Nanobody variants against archaeal Rpo11

The target was the archaeal DNA-directed RNA polymerase subunit Rpo11.

Target sequence: MEVTVVNKTKNELEFEIHGASETLLGPLMNHTLANSNVEYASYYMGHIVLDNPKFYVRTKKGTPKASVLKAVEKIIADIKVTSKAISK

Starting nanobody, numbered sequentially along the chain: EVQLVESGGGLVQPGRSLTLSCAASGSDNIERMMGWYRQAPGKQRELVAAIDVHYIGQADSVKGRFTISRDNAKNSIYLQMNSLRPEDTALYYCARVVFYPRFETYWGQGTQVTVSS

Modelled complex:
Amino acid sequence: MEVTVVNKTKNELEFEIHGASETLLGPLMNHTLANSNVEYASYYMGHIVLDNPKFYVRTKKGTPKASVLKAVEKIIADIKVTSKAISK
Amino acid sequence: EVQLVESGGGLVQPGRSLTLSCAASGSDNIERMMGWYRQAPGKQRELVAAIDVHYIGQADSVKGRFTISRDNAKNSIYLQMNSLRPEDTALYYCARVVFYPRFETYWGQGTQVTVSS
Repeated sequence: MEVTVVNKTKNELEFEIHGASETLLGPLMNHTLANSNVEYASYYMGHIVLDNPKFYVRTKKGTPKASVLKAVEKIIADIKVTSKAISK
Repeated sequence: EVQLVESGGGLVQPGRSLTLSCAASGSDNIERMMGWYRQAPGKQRELVAAIDVHYIGQADSVKGRFTISRDNAKNSIYLQMNSLRPEDTALYYCARVVFYPRFETYWGQGTQVTVSS
């Protein structure tokens, strides 16, 4: 899985996530949107052969990178909780 | 090419309601993101409400008072504004976001909403 930045400004970040699926992008969007610093976030899957999935985030405060990294941390935490529960 | 035509703005008393409408034309449809932004004098433009293929959302400042909706047949979105307050006074813009080939936002001309006694 590889990330390519398409566009970056003070309050906007657009990137491609090569090989990603909605199993990742859905939760990433939801956790990103839950951050009060985030104005808008969404993703676009495109054509399964011709396109790479894209993710977009625009913030009203702070950097878009920080908001996405925070969302990633929440996903990791959720996975750890699930892993712990299954291991019992 | 996308064109956005807003309507429904005006002068209203506090506590009253208005409905804004925005018709989009062009080759795309409203399955992607469309939304309402507003800009009061001396302030930055802010997102008020959005309808996206994945979700519907509203700014906290208007939650419970404003409702965004869409009519796919007319390629239109609407903003129902209830319990209007003087701080809702602003120029309201319709916006449409496309993702392919790259992220771009298209804006309407804006419609003025003034809430005053």

All structures and outcomes described here were predicted by a model, and none was measured in an experiment.

The first variant carried T105I in the binder's CDR3 and ranked far below the start, which remained the working design. T105 had formed a hydrogen bond with R58, on a strand of the target. Isoleucine branches like threonine but has no hydroxyl, so the loss of that bond may explain why the variant could not be placed reliably on the target.

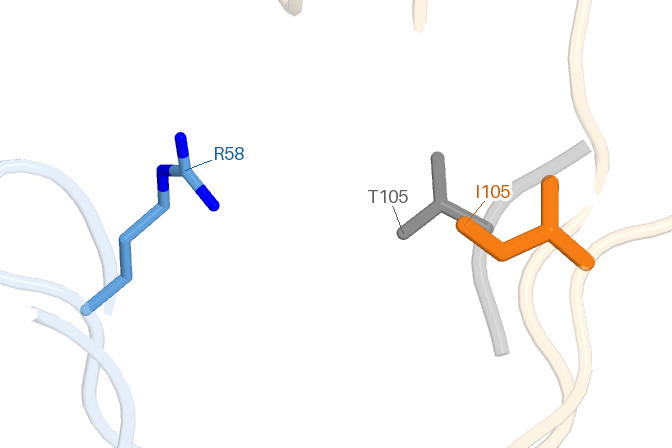
The binder's T105I swap is shown near target R58, with the old side chain in gray, the new one in orange and the target residue in blue. Here and below, any dashes link polar atoms that lie close in one sampled model; only those that persist from model to model count as bonds in the text.

D52R, in CDR2, was predicted to impair binding severely. The aspartate had hydrogen-bonded to target Y40 and S42 while resting against Y40. No dependable binding mode emerged with arginine, which is longer, opposite in charge and poorly suited to replace a hydrogen-bond acceptor.

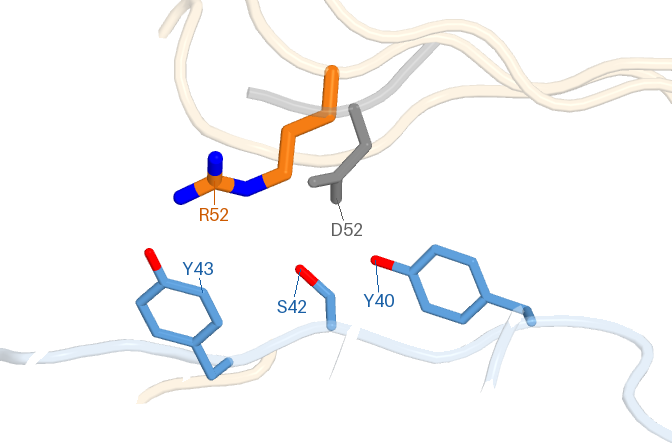
D52R is overlaid on the earlier design's pose, beside target Y40, S42 and Y43.

The CDR3 swap Y100G ranked lower than the working design. Binder Y100 had lain against target Y44, and without it the placement of the nanobody became uncertain. Glycine removes the ring and also frees the backbone, and either effect could have contributed.

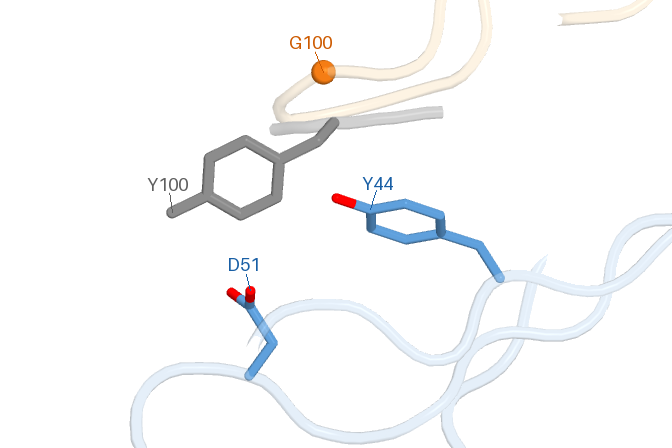
Y100G is shown with target Y44 and D51.

With F103L, also in CDR3, the nanobody was predicted to bind much more weakly. F103 had pressed against the target's strand residues E14 and Y56, and its backbone had hydrogen-bonded to E14. Leucine preserved the hydrophobic character but gave no convincing complex, suggesting that the size or flatness of the ring mattered.

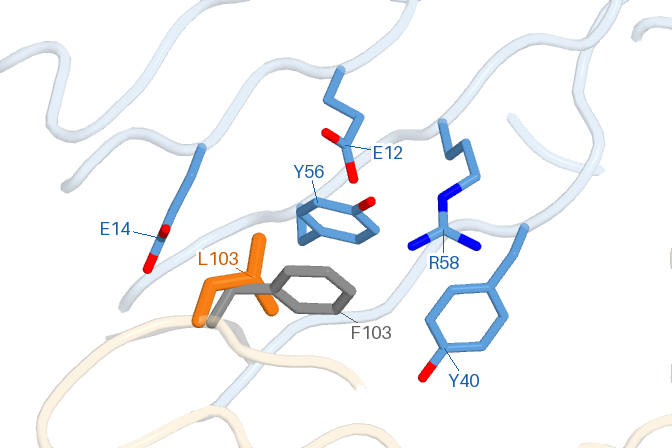
F103L is superimposed on the earlier pose, near target E14, Y40, Y56 and R58.

F103Y was predicted to be highly damaging. Tyrosine retained the ring that had met target E14 and Y56 and added only a hydroxyl, yet the model could not settle on a bound arrangement. Aromatic character alone was apparently insufficient, perhaps because the site had no room or partner for a polar tip.

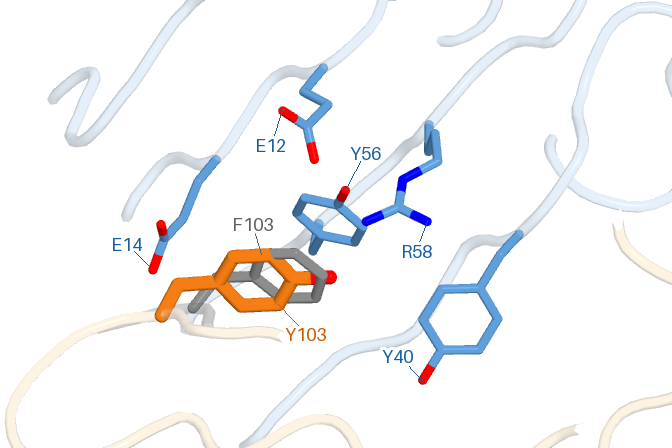
F103Y is laid onto the earlier pose, with target E14, Y40, Y56 and R58 around it.

In CDR2, H54E was expected to hurt binding greatly. The histidine had touched both M29 on a target helix and Y43 on a strand, and had hydrogen-bonded to the backbone of Y43. The variant's contacts could not be assigned, but a flexible, negatively charged side chain was probably a poor substitute for a ring that can both pack and donate a hydrogen bond.

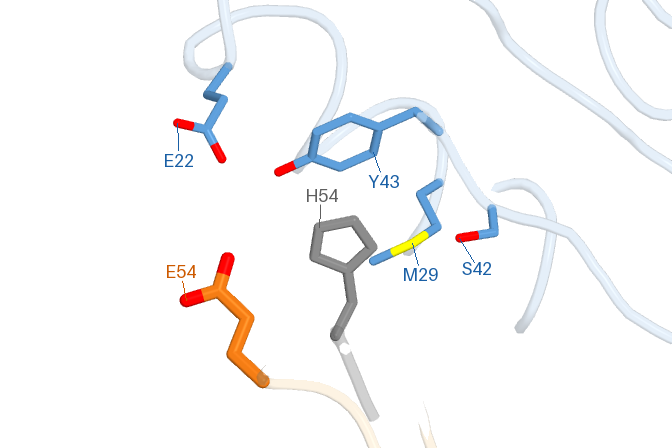
H54E appears with target E22, M29, S42 and Y43.

A variant with M33T in CDR1 ranked much lower. Binder M33 had leaned on target Y40, a common pairing of methionine with an aromatic ring. The variant had no trustworthy position on the target, possibly because threonine was too short to maintain that contact.

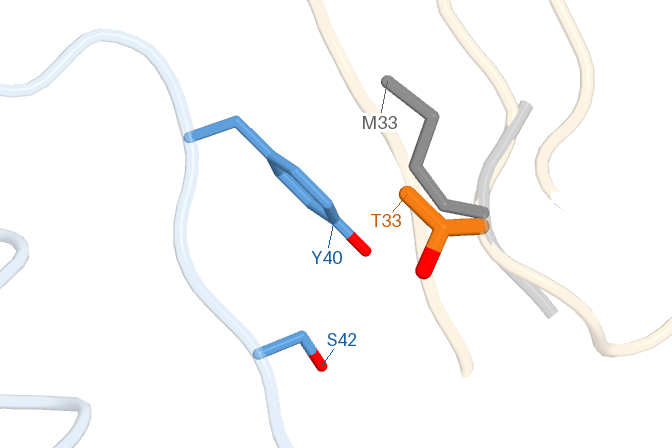
M33T is overlaid on the earlier pose, next to target Y40 and S42.

M33V was predicted to weaken binding sharply. Valine, though fully nonpolar, also left the complex poorly defined. Taken together, the two swaps suggested that meeting target Y40 called for methionine's reach or flexibility, which neither short, branched residue could supply.

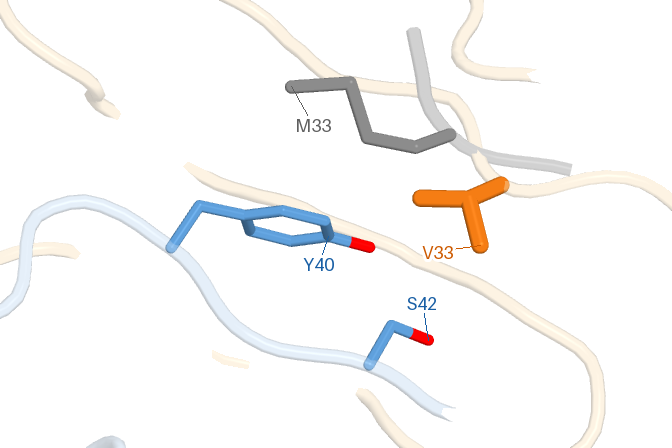
M33V is shown beside target Y40 and S42.

D52G, in CDR2, fell far below the working design in rank. It removed the carboxylate that had bonded to target Y40 and S42, and no reliable complex was predicted. Since glycine adds neither bulk nor positive charge, the simplest reading of both swaps at this position was that the aspartate's own hydrogen bonds were needed.

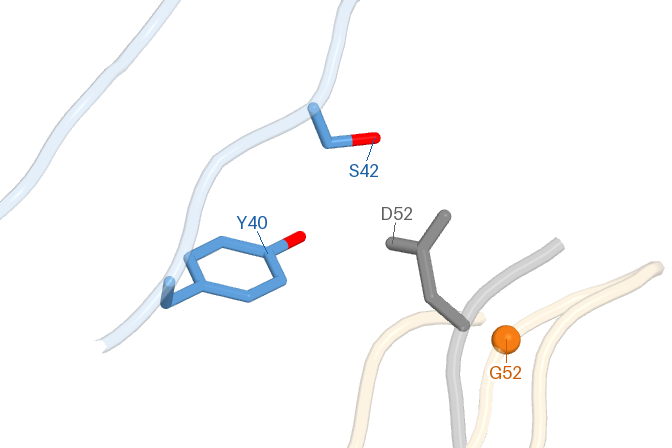
D52G is superimposed on the earlier pose, with target Y40 and S42.

The CDR2 swap H54A was predicted to be very damaging. A methyl group could hardly span target M29 and Y43 and could not replace the hydrogen bond, and the binding mode was again uncertain. As neutral alanine and charged glutamate both fared badly, the missing histidine ring was the likely common cause.

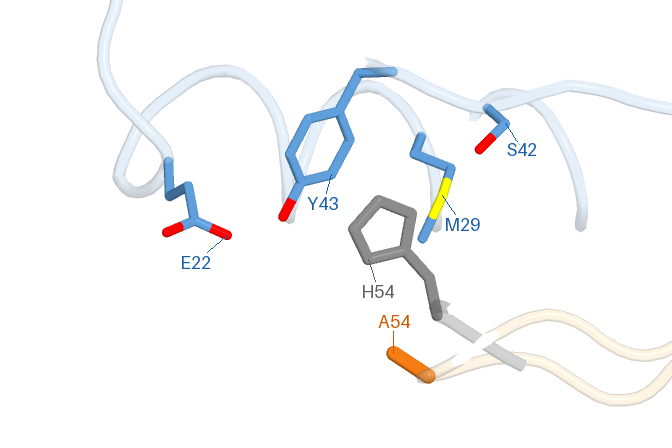
H54A is drawn among target E22, M29, S42 and Y43.

R32P, in CDR1, was predicted to improve binding, and this variant became the working design. R32 had rested on target Y44, whereas the proline made no persistent contact with the target. New packing appeared in CDR3 instead: binder V97 met target Y40, and binder F103 met target S42 and Y43. The benefit therefore seemed indirect. Proline may have restrained CDR1, or removal of the long arginine may have let CDR3 settle closer to the target's strands.

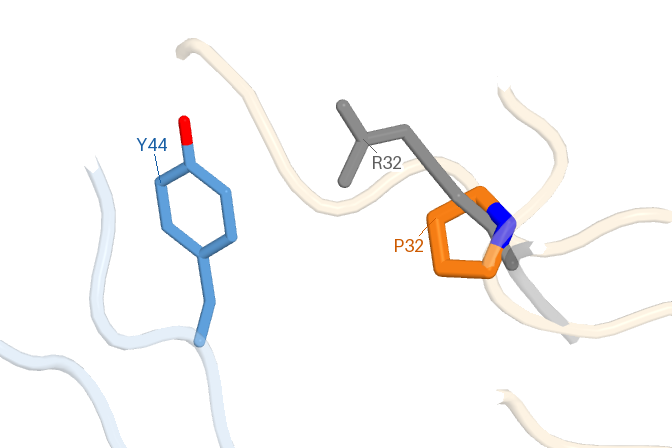
R32P is shown with target Y44.

Y100G, now added to the design carrying R32P, was expected to hurt. The ring contact with target Y44 gave way to a hydrogen bond between the glycine backbone and target K54. Meanwhile, binder F99 lost its own backbone bond to K54, and both F99 and F103 lost contact with target S42. The tyrosine thus appeared to help position its neighbours in CDR3, and it was retained.

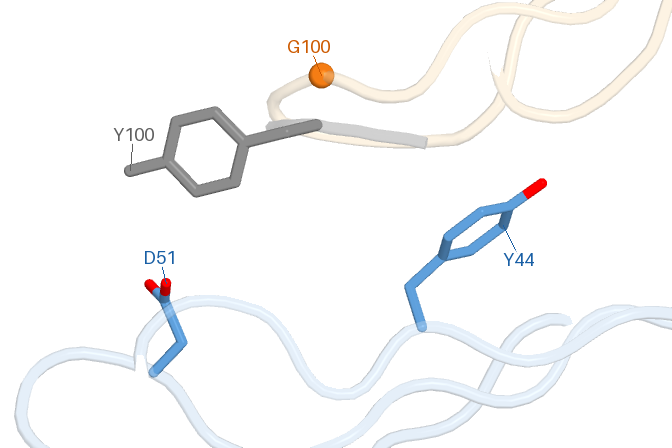
Y100G in the R32P background is shown near target Y44 and D51.

The variant with F99A in CDR3 ranked higher and became the working design, now R32P+F99A. F99 had covered target S42, Y43 and Y44. Alanine kept only the Y44 contact and the backbone hydrogen bond to target K54, and binder D52 also stopped packing against target Y40. These losses did not explain the gain, although a smaller side chain might have eased crowding in the loop.

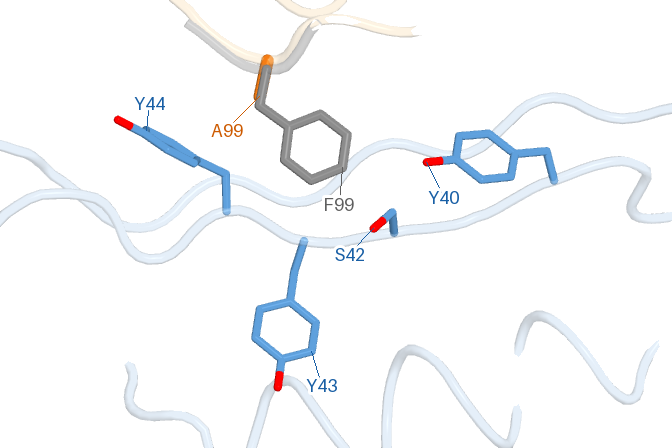
F99A appears alongside target Y40, S42, Y43 and Y44.

On this background, F103Y was predicted to bind far more weakly. By this stage binder F103 lay among target E14, S42, Y43, Y44, K54 and Y56, still with its backbone bond to E14. Tyrosine once more yielded no credible complex, consistent with the hydroxyl being hard to accommodate in either background.

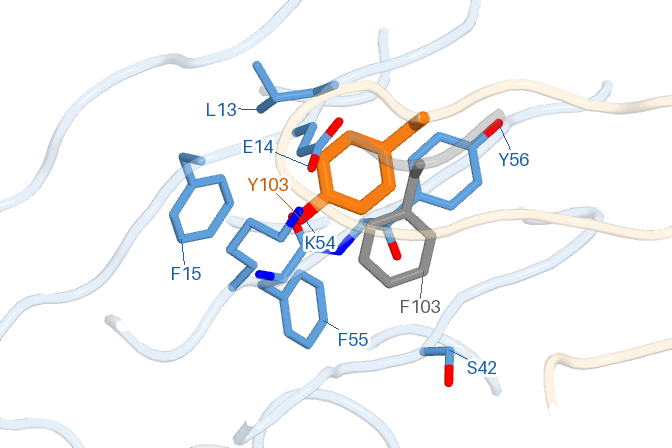
F103Y is overlaid on the working design's pose, among target residues including E14, S42, K54 and Y56.

I30F, in CDR1, was predicted to be tolerated, with essentially no change in rank, and was not carried forward. Binder I30 had touched target Y44, while phenylalanine found no lasting partner on the target. That contact therefore seemed to contribute little.

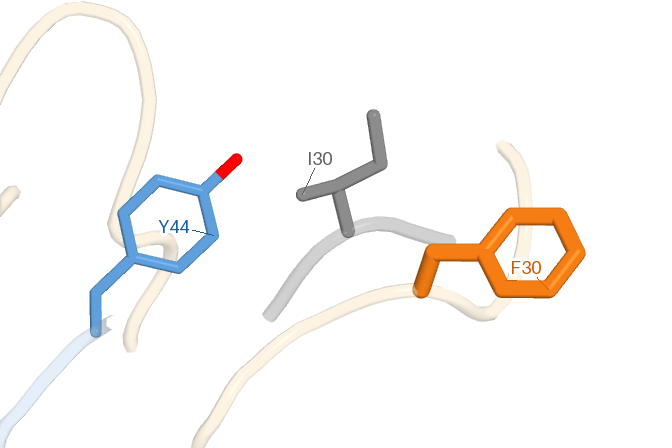
I30F is drawn with target Y44.

F103R, in CDR3, ranked far lower than the working design. Arginine might seem a match for the acidic target E14, but the phenylalanine had also packed against target K54 and the tyrosines Y43, Y44 and Y56. The variant could not be placed with confidence, and a flexible cation probably could not fill the space as a rigid, nonpolar ring had.

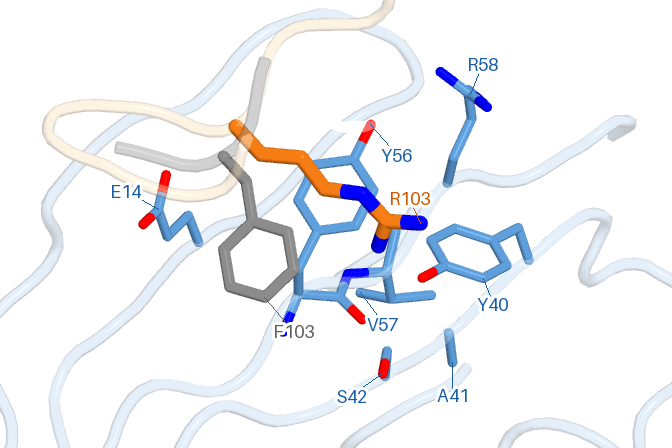
R103 from the F103R swap is laid onto the working design's pose, near target E14, Y40, S42, Y56 and R58.

The best design overall was R32P+F99A. It ranked far above the start, and its interface was predicted with moderate confidence.

Final sequence: EVQLVESGGGLVQPGRSLTLSCAASGSDNIEPMMGWYRQAPGKQRELVAAIDVHYIGQADSVKGRFTISRDNAKNSIYLQMNSLRPEDTALYYCARVVAYPRFETYWGQGTQVTVSS

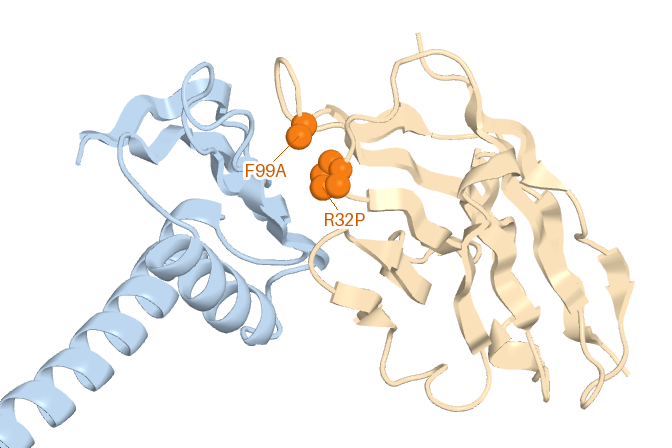
The final complex is shown with the target in pale blue, the binder in pale orange and the R32P and F99A side chains as orange spheres.

Against this target, the predictions favored a binder that covered the tyrosine-rich strands with closely fitted side chains and specific hydrogen bonds. Binder position 103 called for phenylalanine, with leucine, tyrosine and arginine all to be avoided. The long, flexible M33 suited target Y40, the short, acidic D52 suited target Y40 and S42, and the H54 ring linked target M29 and Y43. In CDR3, the predictions also preferred the T105 hydroxyl for target R58 and, less strongly, the Y100 ring for target Y44. Binder Y37 hydrogen-bonded to target E39 and R58, and binder Y55 lay against target M29, L33 and Y40, but neither was varied, so their importance remained untested.

The favored changes were proline at binder position 32 and a small side chain, alanine, at 99, while position 30 accepted either isoleucine or phenylalanine. Both favored swaps reduced the residue's own contact with the target, so touching the target did not by itself make a side chain valuable. The changes to avoid, by these predictions, were shortening M33, stripping or replacing the polar groups of D52, H54 and T105, putting glycine at 100, and altering the ring of F103.